# Substitutions in a nanobody against a Micrococcales response regulator

The target is a response regulator transcription factor from Micrococcales, possibly a single domain of it.

Target sequence: MPSPAAAPAGVTEREWEVAQLIAQGLTNAEIAQQLYLSMPTIKTHTSRLFDKLGVTNRVQLAIRVLELSET

Starting nanobody, numbered sequentially rather than by an antibody scheme: QVQLVESGGGLVQAGGSLRLSCAASGSSFDFLIVGWYRQAPGKQRDFLAVILSNGNTNYADSVKGRFTISRDNAKNTAYLQMNSLKVEDTAVYYCAALLRAHPSPNYWGQGTQVTVSS

All structures and outcomes here are computed predictions, untested by experiment.

1. How does the S53P, N106R variant bind compared with the starting nanobody, our first baseline? It is predicted to bind more weakly. Binder S53 and N106 originally hydrogen-bond to the backbone of target Q24 and L66, respectively. Proline lacks serine's hydroxyl and arginine needs more room, so either could hurt, but the variant cannot be placed reliably enough to tell.

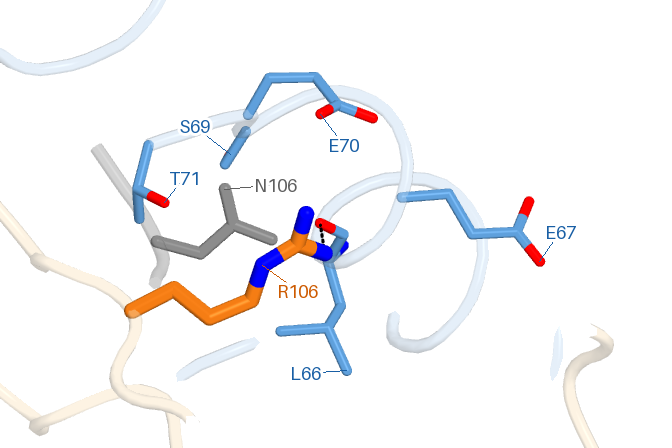
N106R near target L66, E67 and S69 to T71, with the old side chain gray, the new one orange and target residues blue. Only one of the repeated predictions is pictured each time, with dashes for its possible hydrogen bonds; some don't hold up in repeat predictions, and the text doesn't count them.

2. Is binding worse or better with S104G? Neither: the prediction is about the same, and the baseline stays. Binder S104, in CDR3, hydrogen-bonds to the backbone of target A5, whereas glycine only grazes target P4. That bond seems dispensable, though binder I33 also shifts from target A23 to A62 and L66, which may compensate.

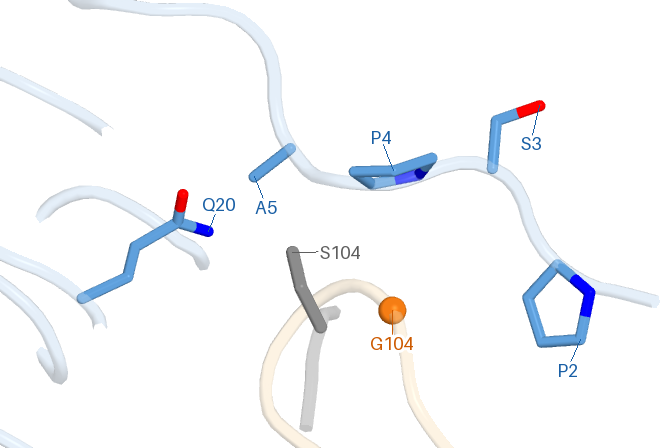
S104G with target P2 to A5 and Q20.

3. Gain, loss or no change from I33L with N58G? A large predicted gain, making this the baseline. In CDR1, leucine rests against target A62 and L66, where isoleucine met A23. In CDR2, glycine gives up most of asparagine's contact with target V59. Binder L98 also reaches target L66, while the salt bridge from binder R45 to target E70 disappears. The nanobody may sit better on this nonpolar helical surface, but neither substitution can be credited alone.

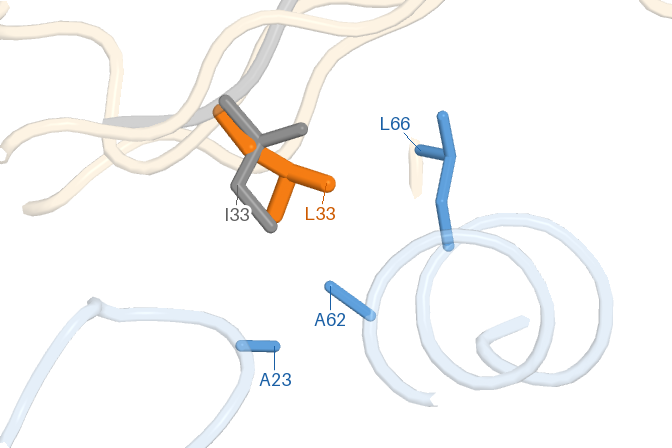
I33L with target A23, A62 and L66.

4. Will N56G and T57A let the binder engage the target more strongly? No, far less strongly in the model. Both original CDR2 residues merely brush target V59, and their replacements make no lasting contact. Binder L52 also loses its packing against target A62, suggesting that one or both help hold the loop in shape.

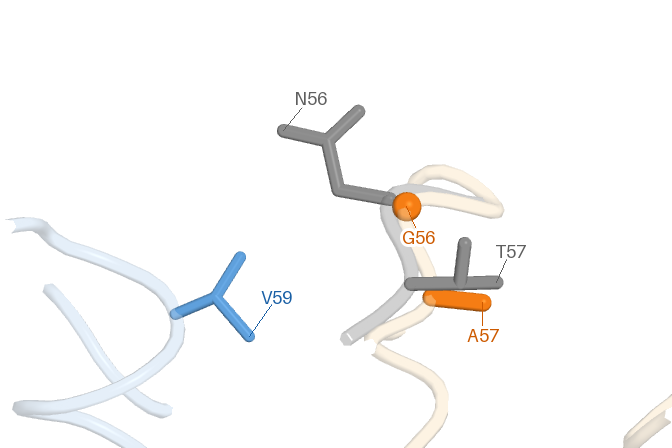
N56G and T57A with target V59.

5. Does L32G compromise binding relative to the baseline? No, it is a large predicted improvement and is carried forward. Leucine in CDR1 lies against target Q24, which glycine hardly reaches. The backbone of binder L99 now hydrogen-bonds to that glutamine, while binder H102 and P103 settle onto target L21 and P4. Removing the side chain plausibly lets CDR3 move closer.

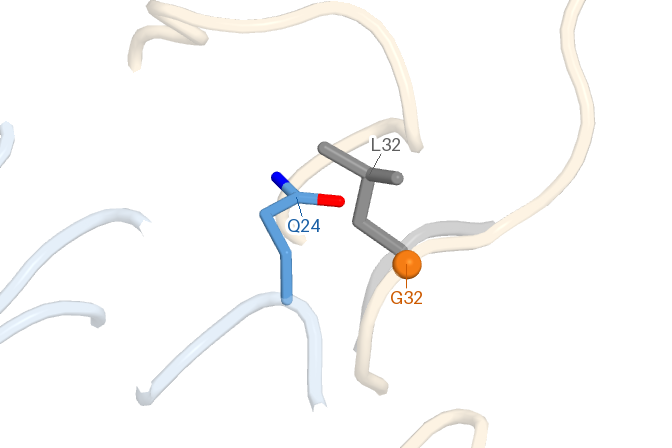
L32G with target Q24.

6. How does the P105K variant bind compared with the baseline? About equally in the prediction, so proline stays. This CDR3 proline contacts target P2 and T71, and lysine keeps only T71. Binder H102 and P103 lose packing, while binder N106 rearranges its hydrogen bonds to the backbone of target S69 and E70. These loop regions at the target's ends may tolerate several arrangements.

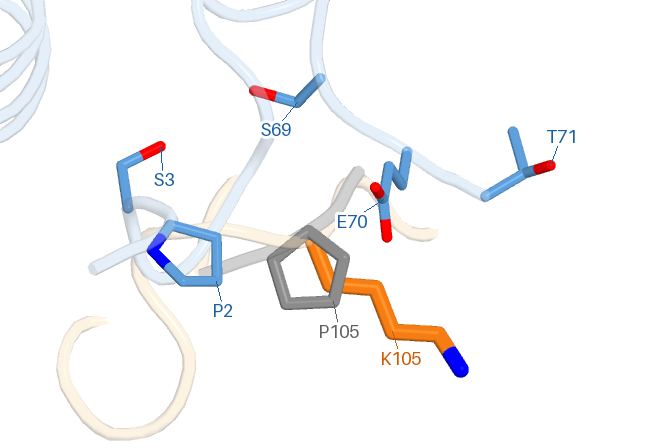
P105K with target P2, S3 and S69 to T71.

7. Is binding worse or better with A97I and H102T? Worse, the model predicts. Binder position 97, in CDR3, scarcely meets target L66 either way. Threonine trades histidine's packing against target L21 for a hydrogen bond to target Q34. A polar bond competing with water may be a poor exchange for covering a leucine, although the added bulk at 97 could also be responsible.

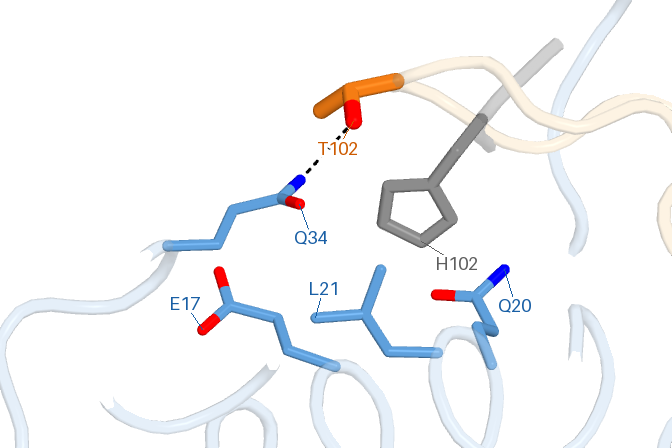
H102T with target E17, Q20, L21 and Q34.

8. Gain, loss or no change from L33I with G58N? A large predicted loss. Restoring these starting residues adds contacts: isoleucine reaches target A23 and A62 as well as L66, and asparagine leans on target V59. But binder L52 leaves target A62, binder L98 leaves target L66, and binder S53 loses its hydrogen bond. The local additions apparently come at the expense of the surrounding fit.

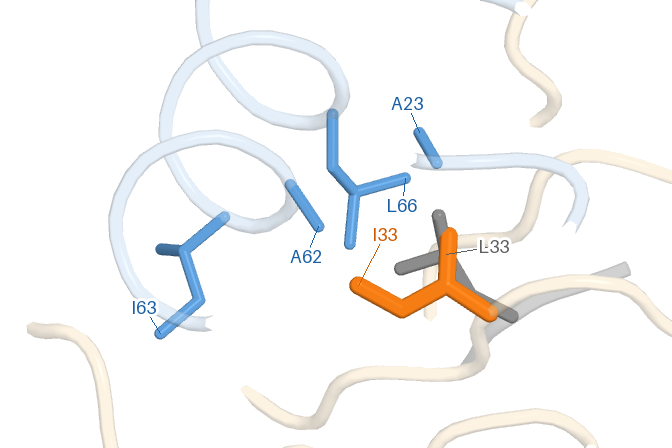
L33I with target A23, A62, I63 and L66.

9. Will N56A let the binder engage the target more strongly? No, predicted binding is about as strong, and the baseline stands. Asparagine and alanine both just skim target V59. The amide thus looks unnecessary, which points to glycine's flexibility, T57A or their combination as the trouble in trial 4.

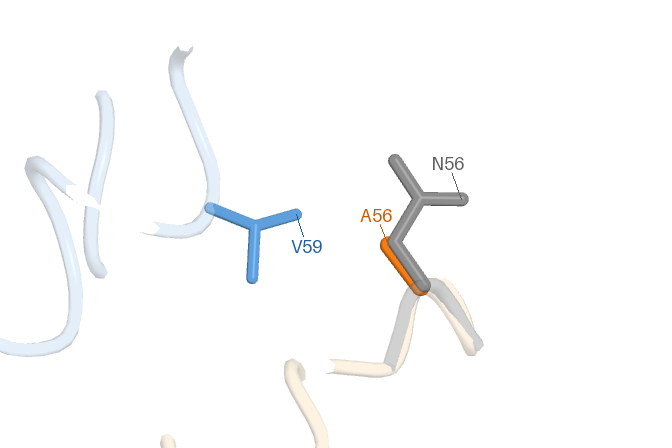
N56A with target V59.

10. Does N56A with N106R compromise binding? Yes, predicted binding weakens. Binder position 56 remains at the fringe of target V59, and N56A alone is neutral, so arginine is the likely cause. Binder N106, in CDR3, hydrogen-bonds to the backbone of target L66 and S69, where a helix ends. R106 bonds to those backbones and to target E67 and E70 too, but immobilizing a long, charged side chain may cost more than the bonds return.

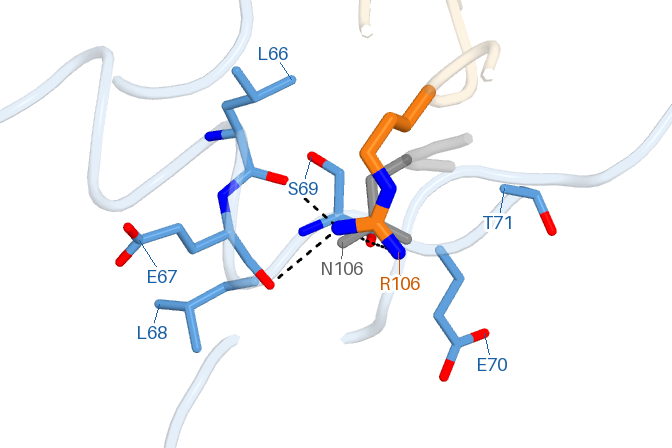
N106R with target L66 to T71.

11. How does the N106Y variant bind compared with the baseline? Far more weakly, by prediction. Tyrosine lies across target L66, S69 and E70 without asparagine's hydrogen bonds, and binder H102 and P105 lose their contacts with target L21 and T71. A compact amide seems better suited than a ring to the exposed backbone at a helix end.

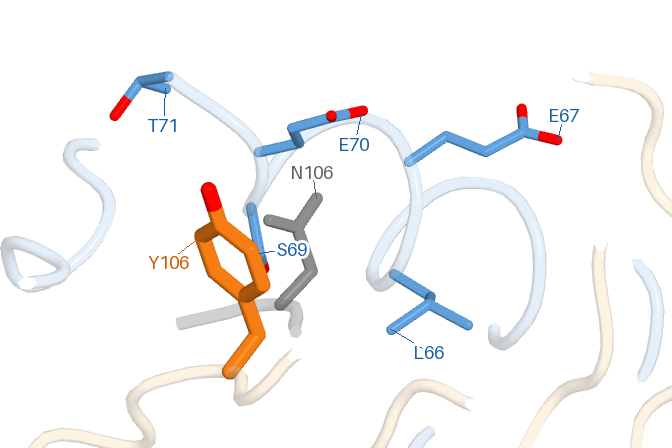
N106Y with target L66, E67 and S69 to T71.

12. Is binding worse or better with L98I? Much worse in the model. This CDR3 leucine sits against target L66, while isoleucine also touches target A23, Q24 and V65. However, the backbone hydrogen bonds from binder L99 to target Q24 and from binder N106 to target S69 vanish. Isoleucine branches closer to the backbone, which may distort the loop.

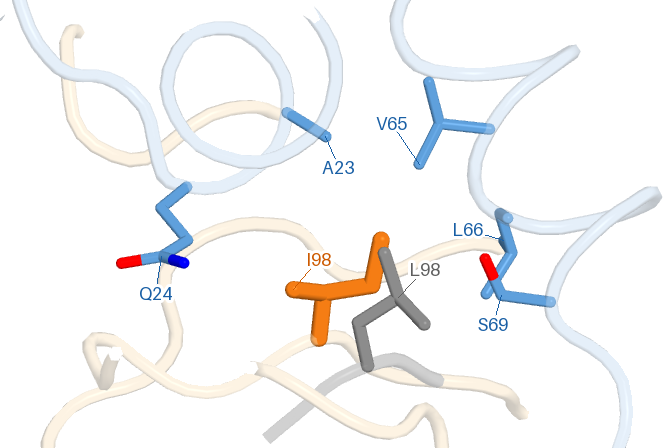
L98I with target A23, Q24, V65, L66 and S69.

13. Gain, loss or no change from L33M with A97M? A large computed loss. Binder M33 adds target A23 and A62 to leucine's contact with L66, while binder position 97 stays marginal. CDR3 rearranges, with binder A101 replacing L99 as the backbone partner of target Q24. Longer side chains may crowd the loops, but the contacts do not clearly explain the loss.

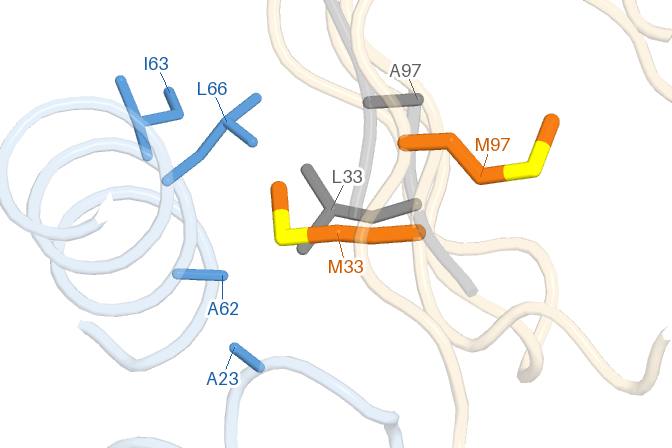
L33M and A97M with target A23, A62, I63 and L66.

14. Will A101G and S104T let the binder engage the target more strongly? No, it is expected to engage far less strongly. In CDR3, glycine turns a glancing contact with target Q24 into a backbone hydrogen bond, and threonine loses serine's faint contacts. Binder R100 gains a salt bridge to target E30, but binder H102 leaves target L21 and binder N106 loses its bond to target S69. The pair probably favors a less suitable loop shape.

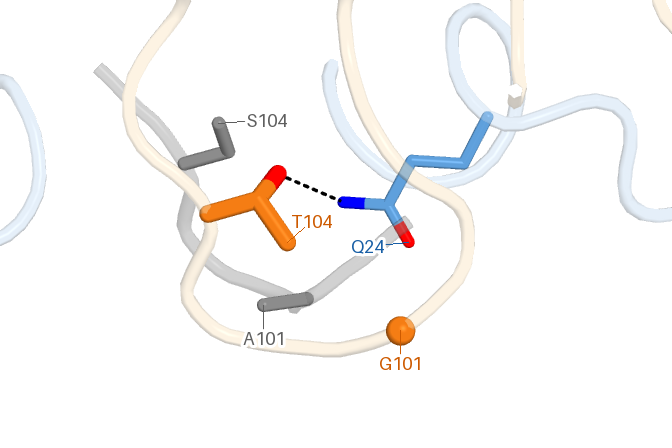
A101G and S104T with target Q24.

15. Does A96V compromise binding? Yes, severely, according to the prediction. Both residues contact target L66 from the base of CDR3. With valine, binder Y37 loses its packing against target E67, and binder P105 and N106 lose contacts with target T71 and S69. New bonds to target E70 do not compensate, suggesting little room here for more than alanine's methyl group.

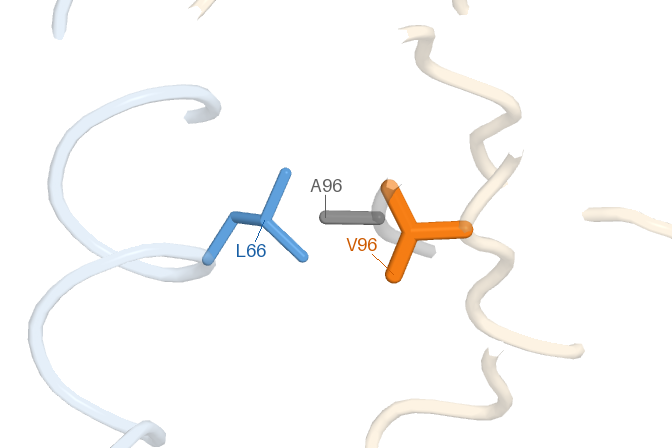
A96V with target L66.

16. How does the F31L, T57F variant bind compared with the baseline? It is predicted to bind more tightly and becomes the baseline. Before and after, binder position 31 in CDR1 has no stable target contact, and position 57 in CDR2 only grazes target V59. Binder A101 and P105 now meet target M1, and A101 bonds to target Q24 as binder S53 lets go. The benefit looks indirect and cannot be assigned to either substitution.

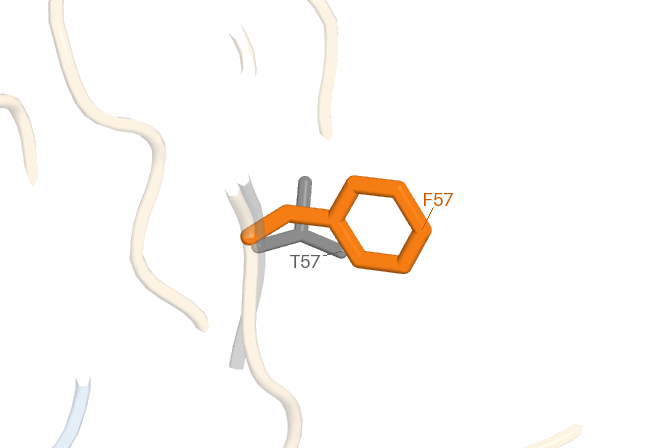
T57F, with no target residue near enough to draw.

17. Is binding worse or better with L52Y and N106R? Far worse in the prediction. In the baseline, binder L52 covers target A62 and binder N106 bonds to the helix end. The variant has no reliable bound structure to compare. N106R is already suspect from trial 10, so the share due to the bulkier tyrosine is unknown.

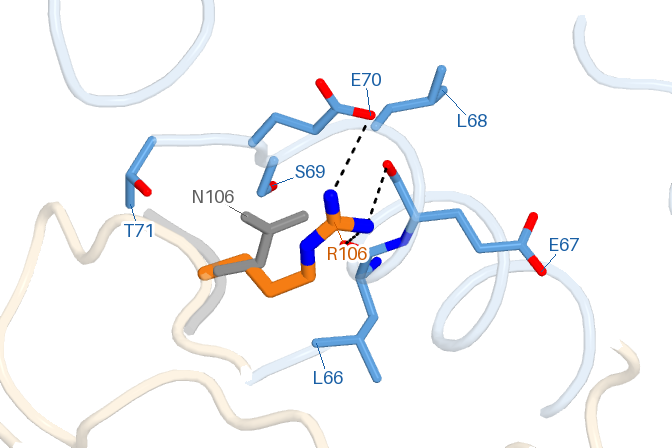
N106R with target L66 to T71.

18. Gain, loss or no change from G35Y with V50M? A large predicted loss. Binder G35 in CDR1 lies just within reach of target L66, and binder V50 in CDR2 rests on target I63. Enlarging both may overfill the space against the helix, though the variant's placement is too uncertain to confirm this.

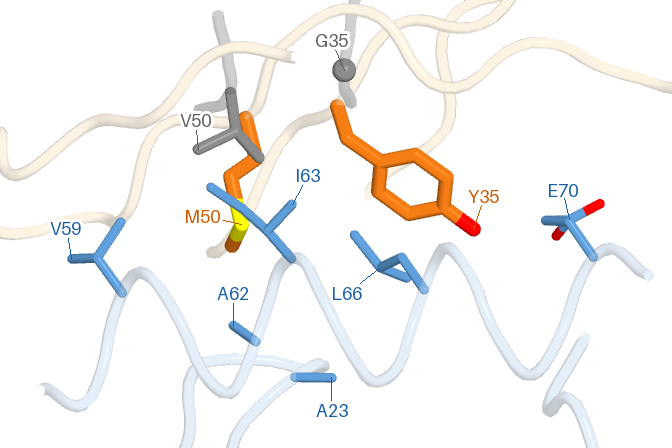
V50M and G35Y with target A23, V59, A62, I63, L66 and E70.

19. Will G58A and S104L let the binder engage the target more strongly? No, modelled binding is far weaker. Alanine, like glycine, hardly meets target V59, while leucine replaces serine's light contacts with packing against target Q20. Binder N54 loses its hold on target G25, and binder A101 leaves target M1. Added bulk at either position may displace the loops.

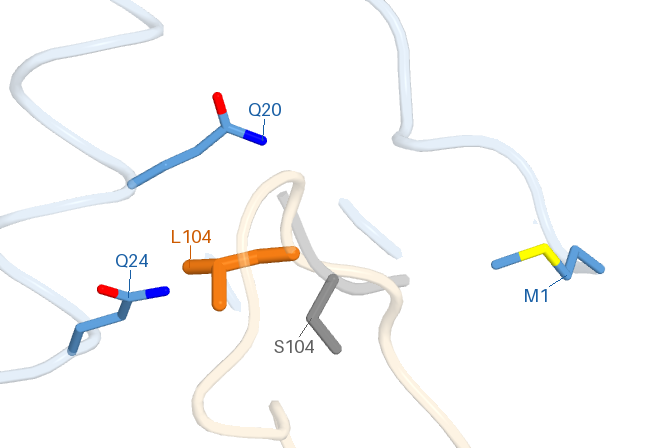
S104L with target M1, Q20 and Q24.

The best design comes from trial 16 and carries F31L, L32G, I33L, T57F and N58G. It is predicted to bind far better than the starting nanobody, with a confidently modelled interface.

Final sequence: QVQLVESGGGLVQAGGSLRLSCAASGSSFDLGLVGWYRQAPGKQRDFLAVILSNGNFGYADSVKGRFTISRDNAKNTAYLQMNSLKVEDTAVYYCAALLRAHPSPNYWGQGTQVTVSS

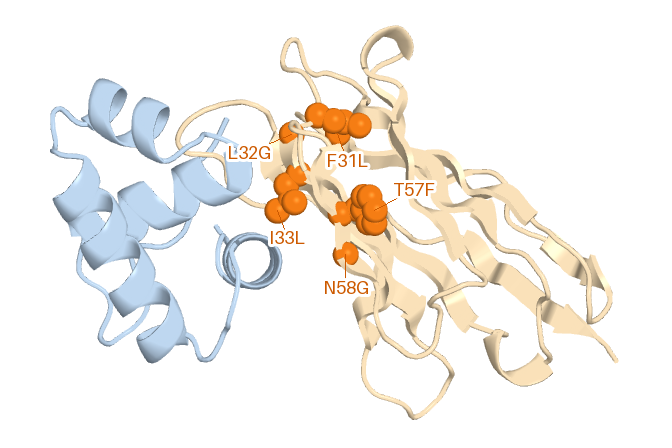
The final complex, with the target pale blue, the binder pale orange and the side chains that differ from the start as orange spheres.

The predictions favor a closely fitted nonpolar surface over target A62, I63 and L66. Binder L33, F47, V50, L52, A96 and L98 supply it, while binder Y37 adds packing and a hydrogen bond to target E67. Shape matters as well as hydrophobicity: alanine is strongly preferred to valine at binder position 96, and leucine to isoleucine at 98.

Around that core, they favor compact polar groups that meet the target's backbone, as binder N106 does at target L66 and S69, and binder N54 at target G25. Glycine at binder position 32 appears to let the CDR3 backbone bond to target Q24, with binder H102 covering target L21 and binder P103 and P105 meeting the target's ends. The binder pairs L33 with G58 and L31 with F57 are also favored, although their members are not tested singly.

The predictions argue against arginine or tyrosine at binder position 106 and, on evidence from paired substitutions only, extra bulk at 35, 50, 52, 58, 97 or 104. They also discourage pursuing contacts for their own sake: the salt bridge from binder R45 to target E70 returns only in variants predicted to bind far more weakly.